# Mutating a minibinder against a Halodesulfovibrio START domain-containing protein

The target was a START domain-containing protein from Halodesulfovibrio.

Target sequence: MNDSFFEIQQRDLAVLIEEHGETVTLTQNKADTPINMMISSVPDAPNWVREYRQRDETNWFVARVVGSDLPTGLSAKVAVTDSIGTKFTMQDFKPIGRPHNGKFVGYMLALVTNTRLGGL

Starting binder sequence: SEREERMMRQALLLFVYLNGDPSQPEETSRLLARAAGVPEDVARRIVDAIVGAGDEDLEEAERIFAEYREALVRFARSFLRKVILGEN

Computed backbone of the complex, before any changes:
Amino acid sequence: MNDSFFEIQQRDLAVLIEEHGETVTLTQNKADTPINMMISSVPDAPNWVREYRQRDETNWFVARVVGSDLPTGLSAKVAVTDSIGTKFTMQDFKPIGRPHNGKFVGYMLALVTNTRLGGL
Amino acid sequence: SEREERMMRQALLLFVYLNGDPSQPEETSRLLARAAGVPEDVARRIVDAIVGAGDEDLEEAERIFAEYREALVRFARSFLRKVILGEN
Repeated sequence: MNDSFFEIQQRDLAVLIEEHGETVTLTQNKADTPINMMISSVPDAPNWVREYRQRDETNWFVARVVGSDLPTGLSAKVAVTDSIGTKFTMQDFKPIGRPHNGKFVGYMLALVTNTRLGGL
Repeated sequence: SEREERMMRQALLLFVYLNGDPSQPEETSRLLARAAGVPEDVARRIVDAIVGAGDEDLEEAERIFAEYREALVRFARSFLRKVILGEN
């Protein structure tokens, strides 16, 4: 049985994140959800990431997450705590690609640290 | 080979998502063309296929992979090494 390209891409993204990302804790309304993310300080972050007022500091990051892993009803400014305890605030998130039956292969998240330059 | 095709798919998927702006496929295509050494119109076809993610888009991607295999394999190796291993 042949997989759709959407299924192939979602699986490929999941493998990449499992192999090269980390499990983080996403906290919304005091509820914690473990989620796999690949977080990077990308030199060429997309323009929508660079529009935040903190972009002149080296405290912003871009994360990728598999589309099926991101909780529904997510508001901006939820907290993310990475595997070594670094705390971020999510400033925004955007789907990547076109929707397939209301689903996306992945999402990009704009993250900033909760403390300036890694907690002073 | 099947391993090379998976590697090309993964590299291109990650490139589009790493550099992607859903509203600006032209910029993503220019960056890909530069990075892979393929014509801009070919890069746009790749970006559109990945974003579209349908069965016809898979067929289109496979045609491009066959036609531009050497360039895309070279790009995929370089890009995945850079992203996975950092700046070493």

All structures and binding effects described here were predicted by a model, and none was measured in an experiment.

## I84Q

In the starting design, I84 on binder helix 4 rested against target H20. The I84Q variant was predicted to be a stronger binder and became the current lead. Q84 kept the contact with H20, while binder A61 loosened from target F5. A polar amide may suit a histidine neighbour, but the contacts did not clearly explain the gain.

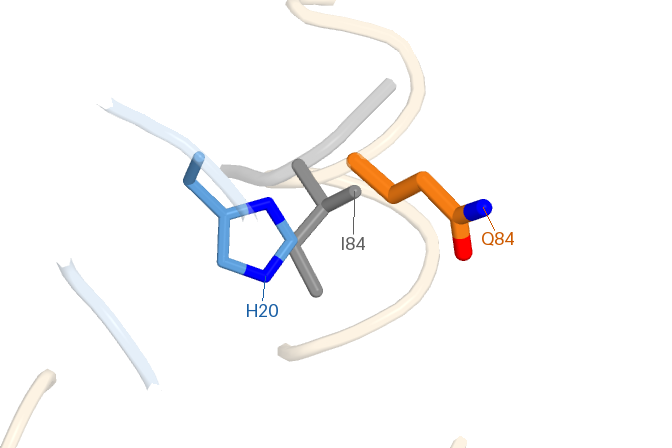
Binder I84Q beside target H20, with the old side chain in gray, the new one in orange and the target residue in blue. Each close-up shows one of several predicted models, with close polar atoms joined by dashes; the description keeps to bonds found in a majority of the models.

## P22L + A49L

Binder loop residue P22 grazed target I96 and G97, and A49 on helix 3 grazed target F5 and Q9. Mutating both to leucine was predicted to be highly detrimental, and the candidate was dropped. No reliable bound arrangement emerged. Losing a rigid proline or crowding the alanine site could each have been responsible.

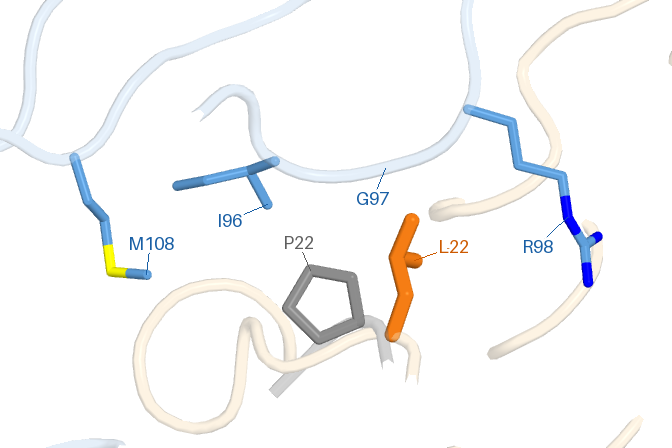
Binder P22L with target I96, G97, R98 and M108.

## D55Q + Q84S

On binder helix 4, D55 lightly touched target S4 and F5, and Q84 lay against target H20. In the D55Q + Q84S variant, predicted recognition of the target was about the same, so the current lead stayed. Q55 had no steady partner and S84 scarcely reached H20, suggesting that neither original side chain was essential.

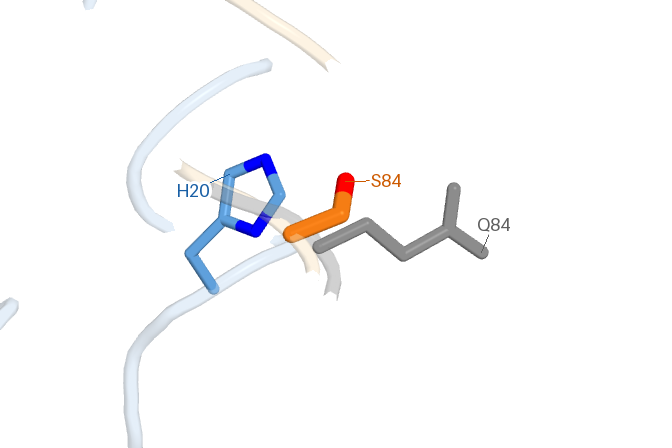
Binder Q84S beside target H20.

## D57G

D57, also on binder helix 4, packed against target F5. The model judged D57G detrimental, and it was not kept. Glycine made only marginal contact with the ring. The likely cost was the lost packing surface, perhaps compounded by glycine's tendency to destabilize helices.

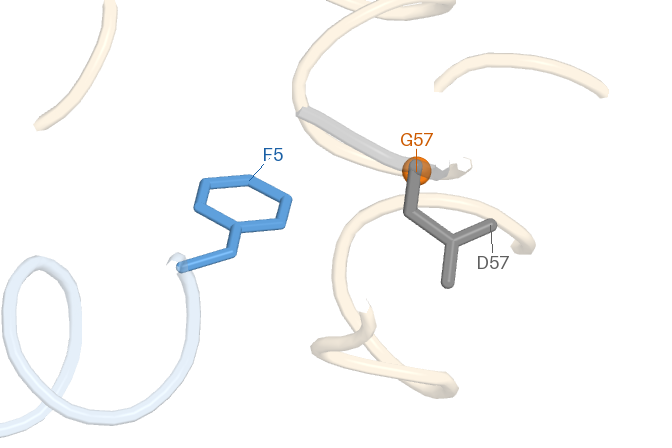
Binder D57G beside target F5.

## V51W + A53N + L58W

Binder V51 on helix 3 and A53 in the following loop made backbone-to-backbone hydrogen bonds with target R98 and F6, respectively, while L58 on helix 4 contacted target F5. Per the model, V51W + A53N + L58W probably lowered affinity sharply, and the current lead was retained. The candidate could not be placed with confidence. Two tryptophans may have overfilled this region, although no mutation was tested alone.

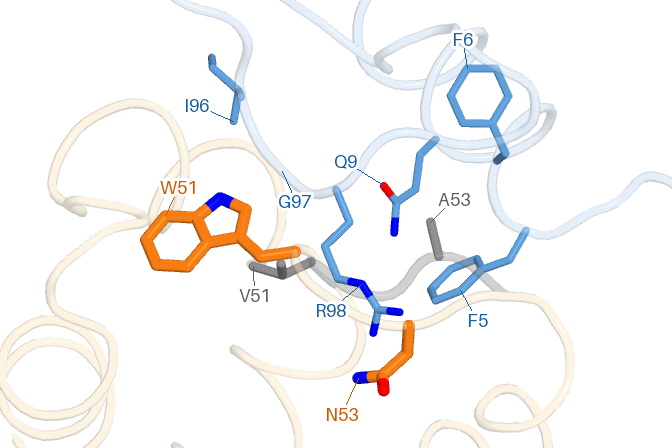
Binder A53N and V51W, laid onto the earlier design's pose, near target F5, F6, Q9 and R98.

## Q10Y

Q10 on binder helix 1 hydrogen-bonded to target D12 and packed against both D12 and L16. The Q10Y variant was predicted to bind more weakly than the current lead and was set aside. Tyrosine preserved the packing but lost the hydrogen bond, which suggested that the glutamine amide supplied something a ring could not replace.

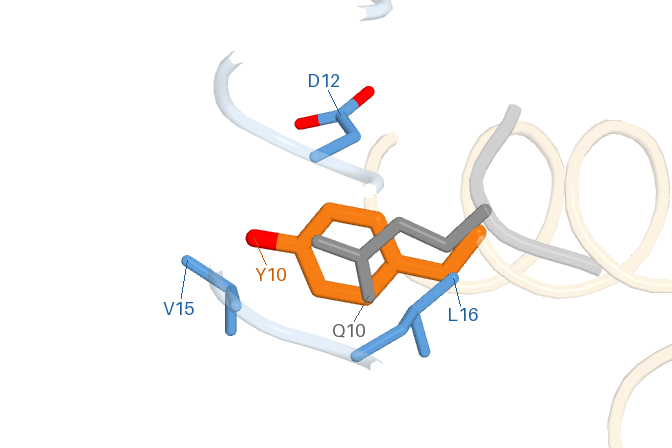
Binder Q10Y with target D12, V15 and L16.

## A49Y + V51I

On binder helix 3, A49 brushed target F5 and Q9, and V51 held target R98 through packing and a backbone hydrogen bond. A49Y + V51I was predicted to be very harmful to binding and was discarded. The model found no dependable pose. Both candidates that enlarged A49 had fared badly, hinting at limited room there, though each carried a second mutation.

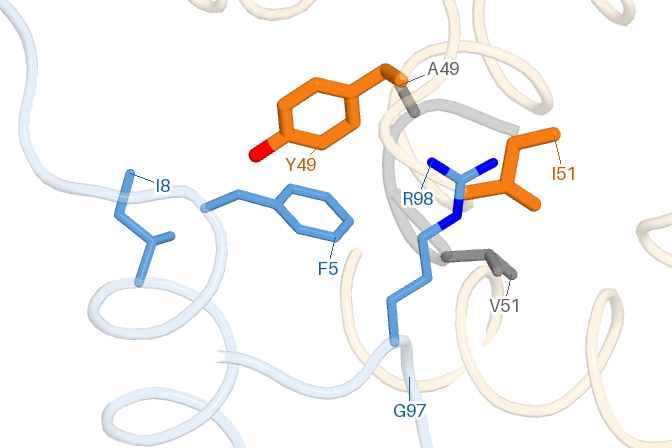
Binder V51I and A49Y with target F5, I8, G97 and R98.

## L13Q

Binder L13 on helix 1 sat against target Q9, D12 and L13. In the L13Q variant, modelled recognition was poorer, so leucine stayed. Glutamine formed hydrogen bonds to the target Q9 side chain and to the backbone of target Q9 and L13, and binder P22 gained contact with target M108. The new bonds probably did not repay the cost of removing a polar amide from water.

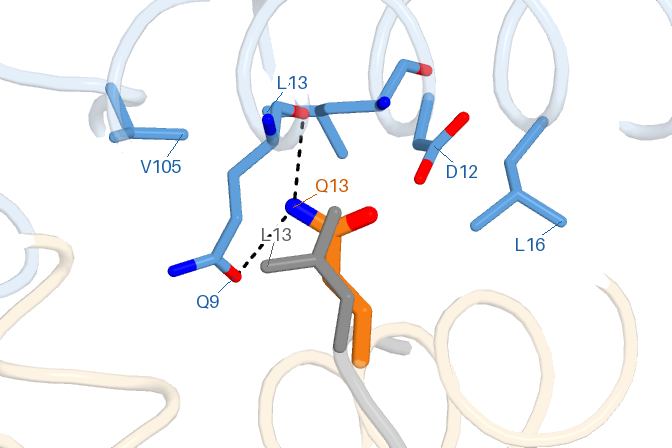
Binder L13Q among target Q9, D12, L13, L16 and V105.

## G54F + D55F + L58M

Binder loop residue G54 skimmed target F5 and H100. On helix 4, D55 skimmed target S4 and F5, and L58 packed against F5. The computed verdict on G54F + D55F + L58M was strongly detrimental, and the candidate was rejected. Without a trustworthy pose the cause remained uncertain, but adjacent phenylalanines may have distorted the turn into helix 4.

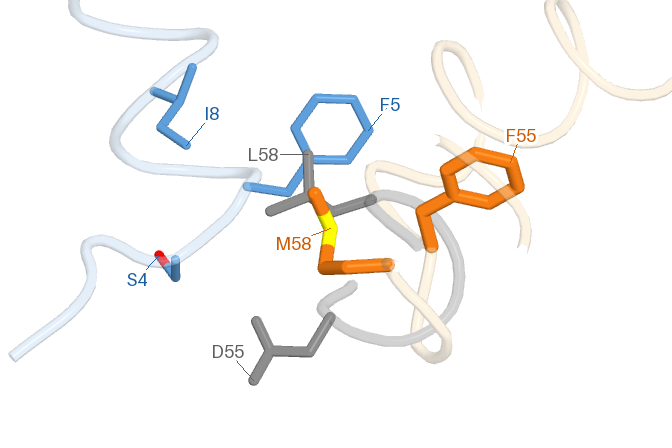
Binder L58M and D55F, laid onto the earlier design's pose, near target S4, F5 and I8.

## R6D + L14N

On binder helix 1, R6 only just reached target D12, and L14 leaned on target L16. According to the model, R6D + L14N probably reduced affinity greatly, so neither mutation was kept. No convincing complex was obtained. Aspartate may have been repelled by target D12, and asparagine may have weakened both the helix and its hydrophobic contact.

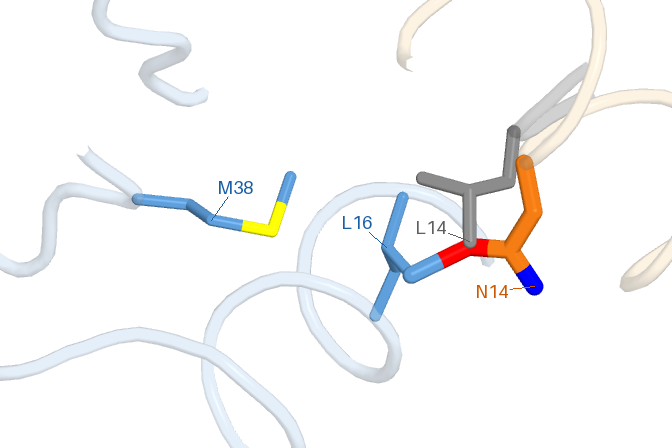
Binder L14N with target L16 and M38.

## L14G + L18E + A61L

On binder helix 1, L14 contacted target L16, and L18 met target R64 through packing and a backbone hydrogen bond. A61 on helix 4 hardly reached target F5. The L14G + L18E + A61L variant was predicted to be a far stronger binder and became the current lead.

E18 formed a salt bridge with target R64 and touched target M108, L61 packed against target F5, and G14 had no steady partner. The binder also shifted: its R6 met target V15, its Q10 bonded to the backbone of target D12 instead of the side chain, and its L13 left target D12 and L13. Charge pairing and fuller coverage of F5 were plausible sources of the gain, although their shares could not be separated.

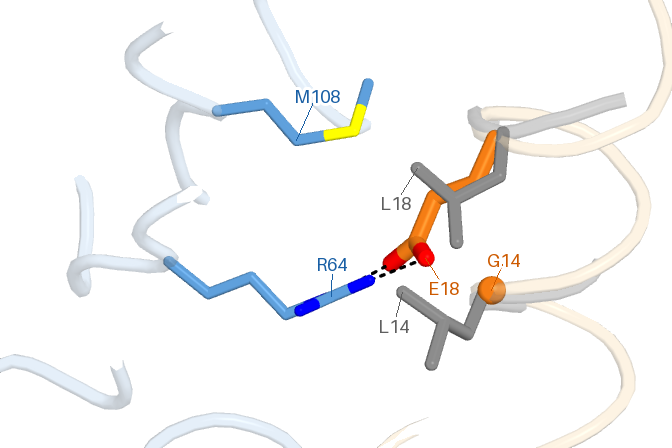
Binder L18E and L14G with target R64 and M108, the old binder laid onto the new pose.

## Q10K + A53V

Binder Q10 now bonded to the target D12 backbone and lay against D12 and L16, while loop residue A53 contacted target R98. Applied to this binder, Q10K + A53V was predicted to be severely detrimental and was not adopted. K10 formed a salt bridge with target E19, and V53 packed against target F6. The pose shifted, however, and binder R6, L13 and Y17 lost contacts with target V15, I96 and R98, respectively. That disruption apparently outweighed the new charge pair.

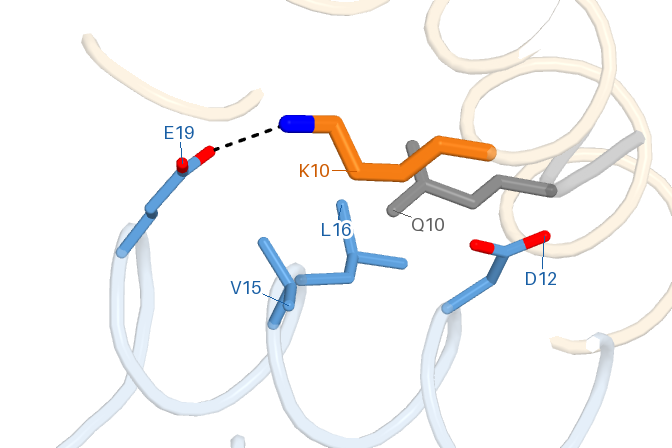
Binder Q10K with target D12, V15, L16 and E19.

## G14L + Q84I

G14L + Q84I restored two starting residues. Binder G14 had no steady contact, whereas Q84 hydrogen-bonded to target H20 and packed against H20 and M38. Predicted recognition was better, and this candidate became the current lead. L14 lightly touched target L13, L16 and I96, and I84 kept only the H20 packing. Since glutamine had earlier been favored at position 84, the gain may have come from leucine stabilizing helix 1, but neither reversion was tested alone.

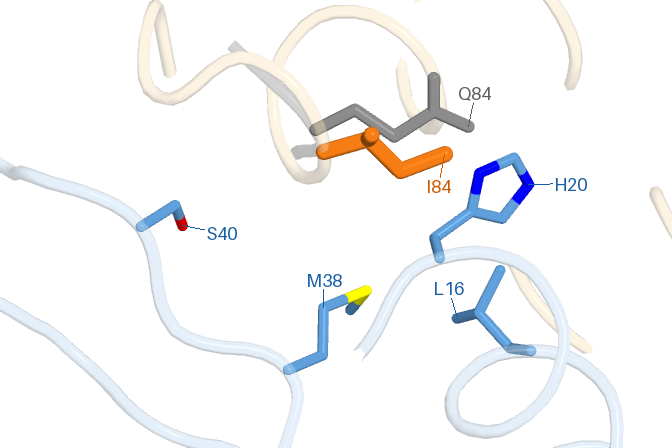
Binder Q84I with target L16, H20, M38 and S40.

## A53G + V83I

Binder A53 now lay at the fringe of target F5, F6, Q9 and R98, and V83 on helix 4 made a backbone hydrogen bond with target S40. The model rated A53G + V83I inconsequential, leaving the current lead in place. I83 kept the S40 bond. Binder D55 gained a bond to the target F5 backbone, perhaps offsetting the contacts lost between binder I50 and target Q9 and between binder L61 and F5.

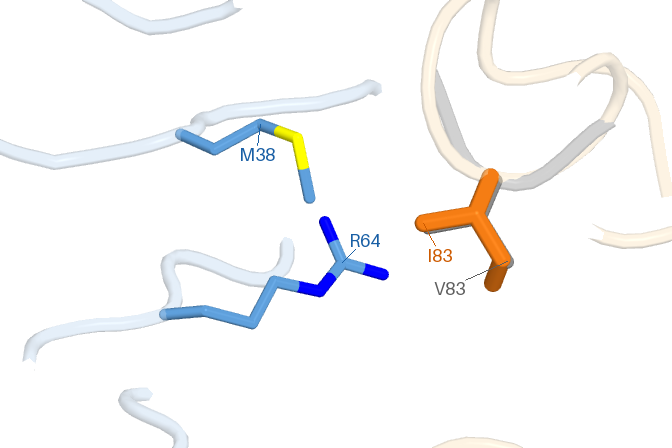
Binder V83I with target M38 and R64.

## R9H + E18Q

On binder helix 1, R9 and E18 formed salt bridges with target D12 and R64, respectively. Per the model, R9H + E18Q probably lowered affinity, so both charged residues were retained. H9 contacted target F5 instead of I8 and D12, while Q18 hydrogen-bonded to R64 and touched target P46 and M108. These interactions seemed a poor exchange for the salt bridges, though either mutation could have dominated.

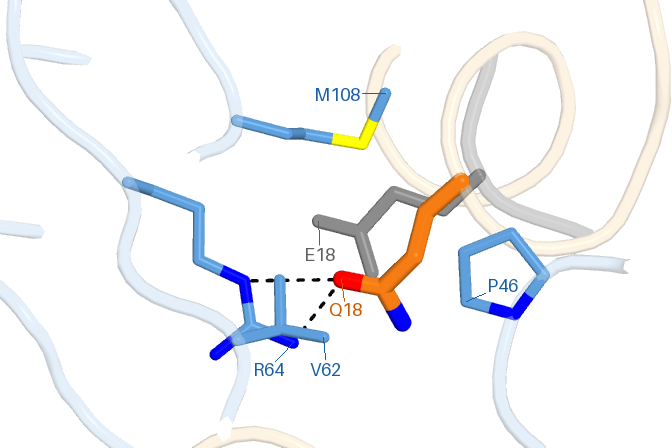
Binder E18Q with target P46, V62, R64 and M108.

## A53G

Binder A53, in glancing contact with target F5, F6, Q9 and R98, was next mutated alone. The A53G variant was predicted to bind about as well as the current lead and was not carried forward. G53 grazed F5 and F6, and the surrounding contacts changed as they had with A53G + V83I. Evidently neither the alanine methyl group nor V83I mattered much.

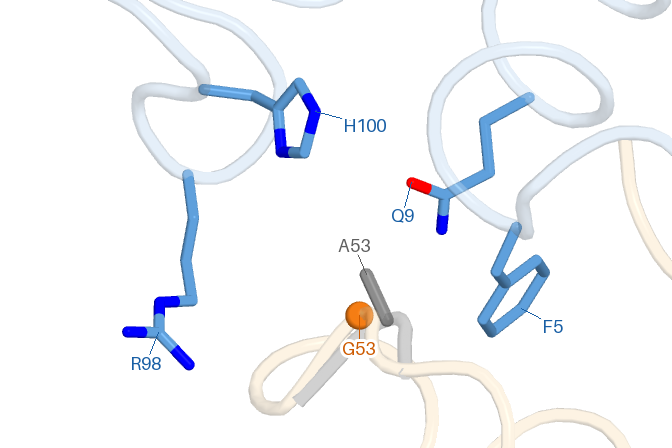
Binder A53G with target F5, Q9, R98 and H100.

## G54N

Binder loop residue G54 made only faint contact with target F5. G54N was predicted to be neutral for binding, and glycine stayed. Asparagine touched F5 just as faintly. It adopts many of the same turn conformations as glycine, which may explain why the loop tolerated it.

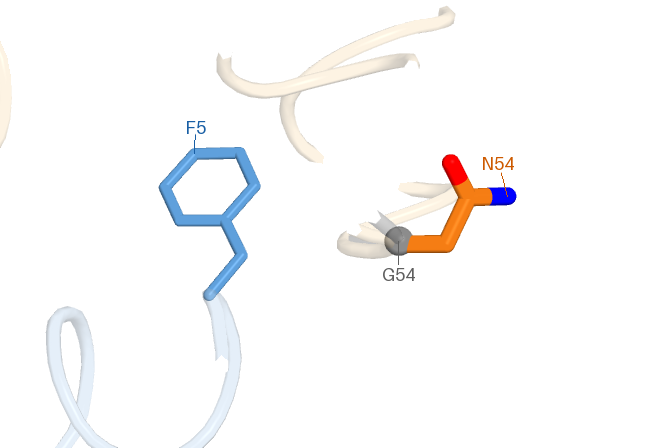
Binder G54N beside target F5.

## Q10F + A53L + N88W

Binder Q10 bonded to the target D12 backbone, A53 loosely bordered target F5, F6, Q9 and R98, and terminal N88 brushed target P43. In the Q10F + A53L + N88W variant, computed recognition was poorer, and the current lead stood.

F10 packed against target L13 and L16 without a hydrogen bond, L53 contacted target F5, F6, R98 and H100, and W88 found no steady partner. Binder R3 and R6 gained salt bridges, but Y17, I50 and L80 lost contacts. As with Q10Y, the missing amide was a plausible cause, though it was not isolated here.

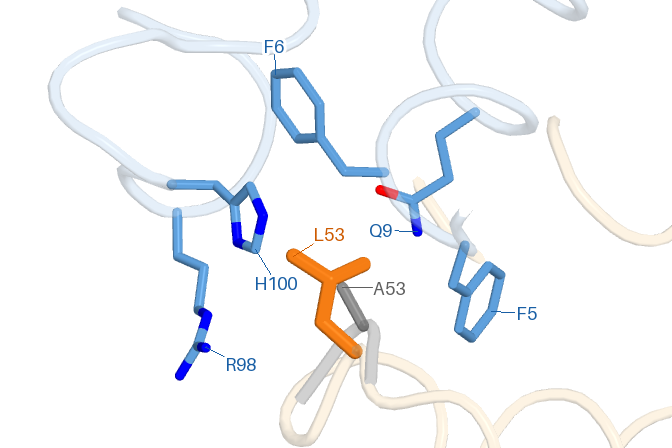
Binder A53L among target F5, F6, Q9, R98 and H100.

## G52W + A53W

G52 at the end of binder helix 3 made a backbone hydrogen bond with target R98, and neighbouring A53 lightly touched target F5, F6, Q9 and R98. The predicted effect of G52W + A53W was negligible, so the current lead was kept. W52 retained the bond and lay against R98. W53 packed against target F5, F6, Q9, R98 and H100 and hydrogen-bonded to Q9. The contacts did not explain why so much added packing brought no benefit.

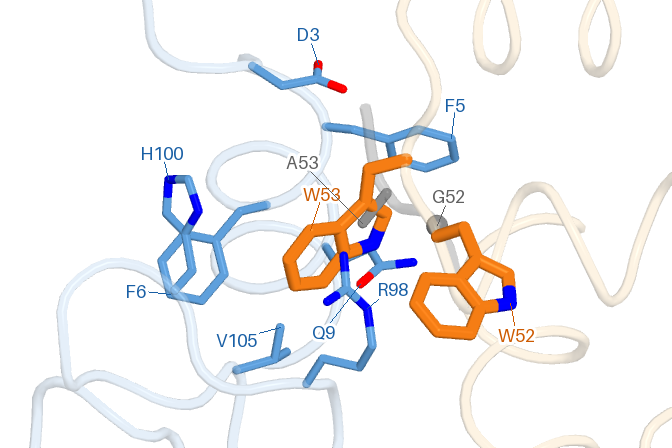
Binder A53W and G52W with target F5, F6, Q9, R98 and H100.

## The final design

The best design overall was the lead obtained with G14L + Q84I. It differed from the start only by L18E + A61L and was predicted to bind far better, with a confidently modelled interface.

Final binder sequence: SEREERMMRQALLLFVYENGDPSQPEETSRLLARAAGVPEDVARRIVDAIVGAGDEDLEELERIFAEYREALVRFARSFLRKVILGEN

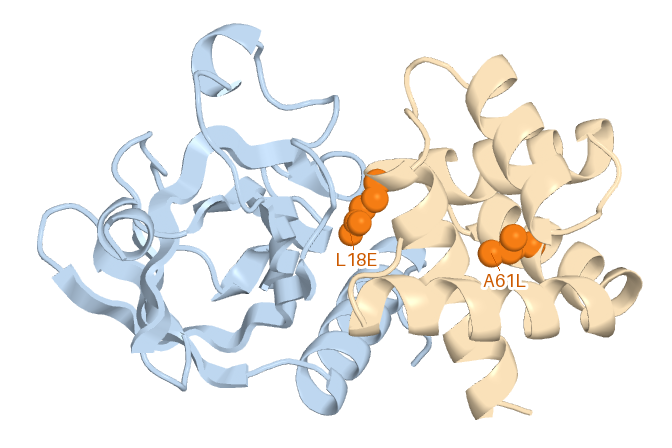
The final complex, with the target in pale blue, the binder in pale orange and the side chains of L18E + A61L as orange spheres.

## What this target wants from a binder

On binder helix 1, the predictions favored complementary charges: arginine at position 9 for target D12 and glutamate at 18 for target R64. Between them, they favored glutamine at 10 to hydrogen-bond with target D12, a hydrophobic leucine at 13 against target Q9 and I96, and probably a helix-supporting leucine at 14. Binder Y17 covered target I96 and G97 but was never varied.

On helix 4, the favored arrangement surrounded target F5 with binder D57, L58 and L61. Farther along, binder L80, V83 and I84 met target L16, S40 and H20, respectively, and position 84 accepted polar as well as hydrophobic side chains. Binder I50 and G52 on helix 3 contributed backbone hydrogen bonds.

The predictions argued against glycine at binder position 57, a polar amide at 13, replacing Q10, and neutralizing R9 and E18 together. Bulky residues at 49, 51, 54, 55 or 58 also warranted caution, although that evidence came only from combined mutations. Position 53 could accommodate glycine or, alongside G52W, tryptophan without gain, so extra contacts alone were no guide to stronger predicted binding.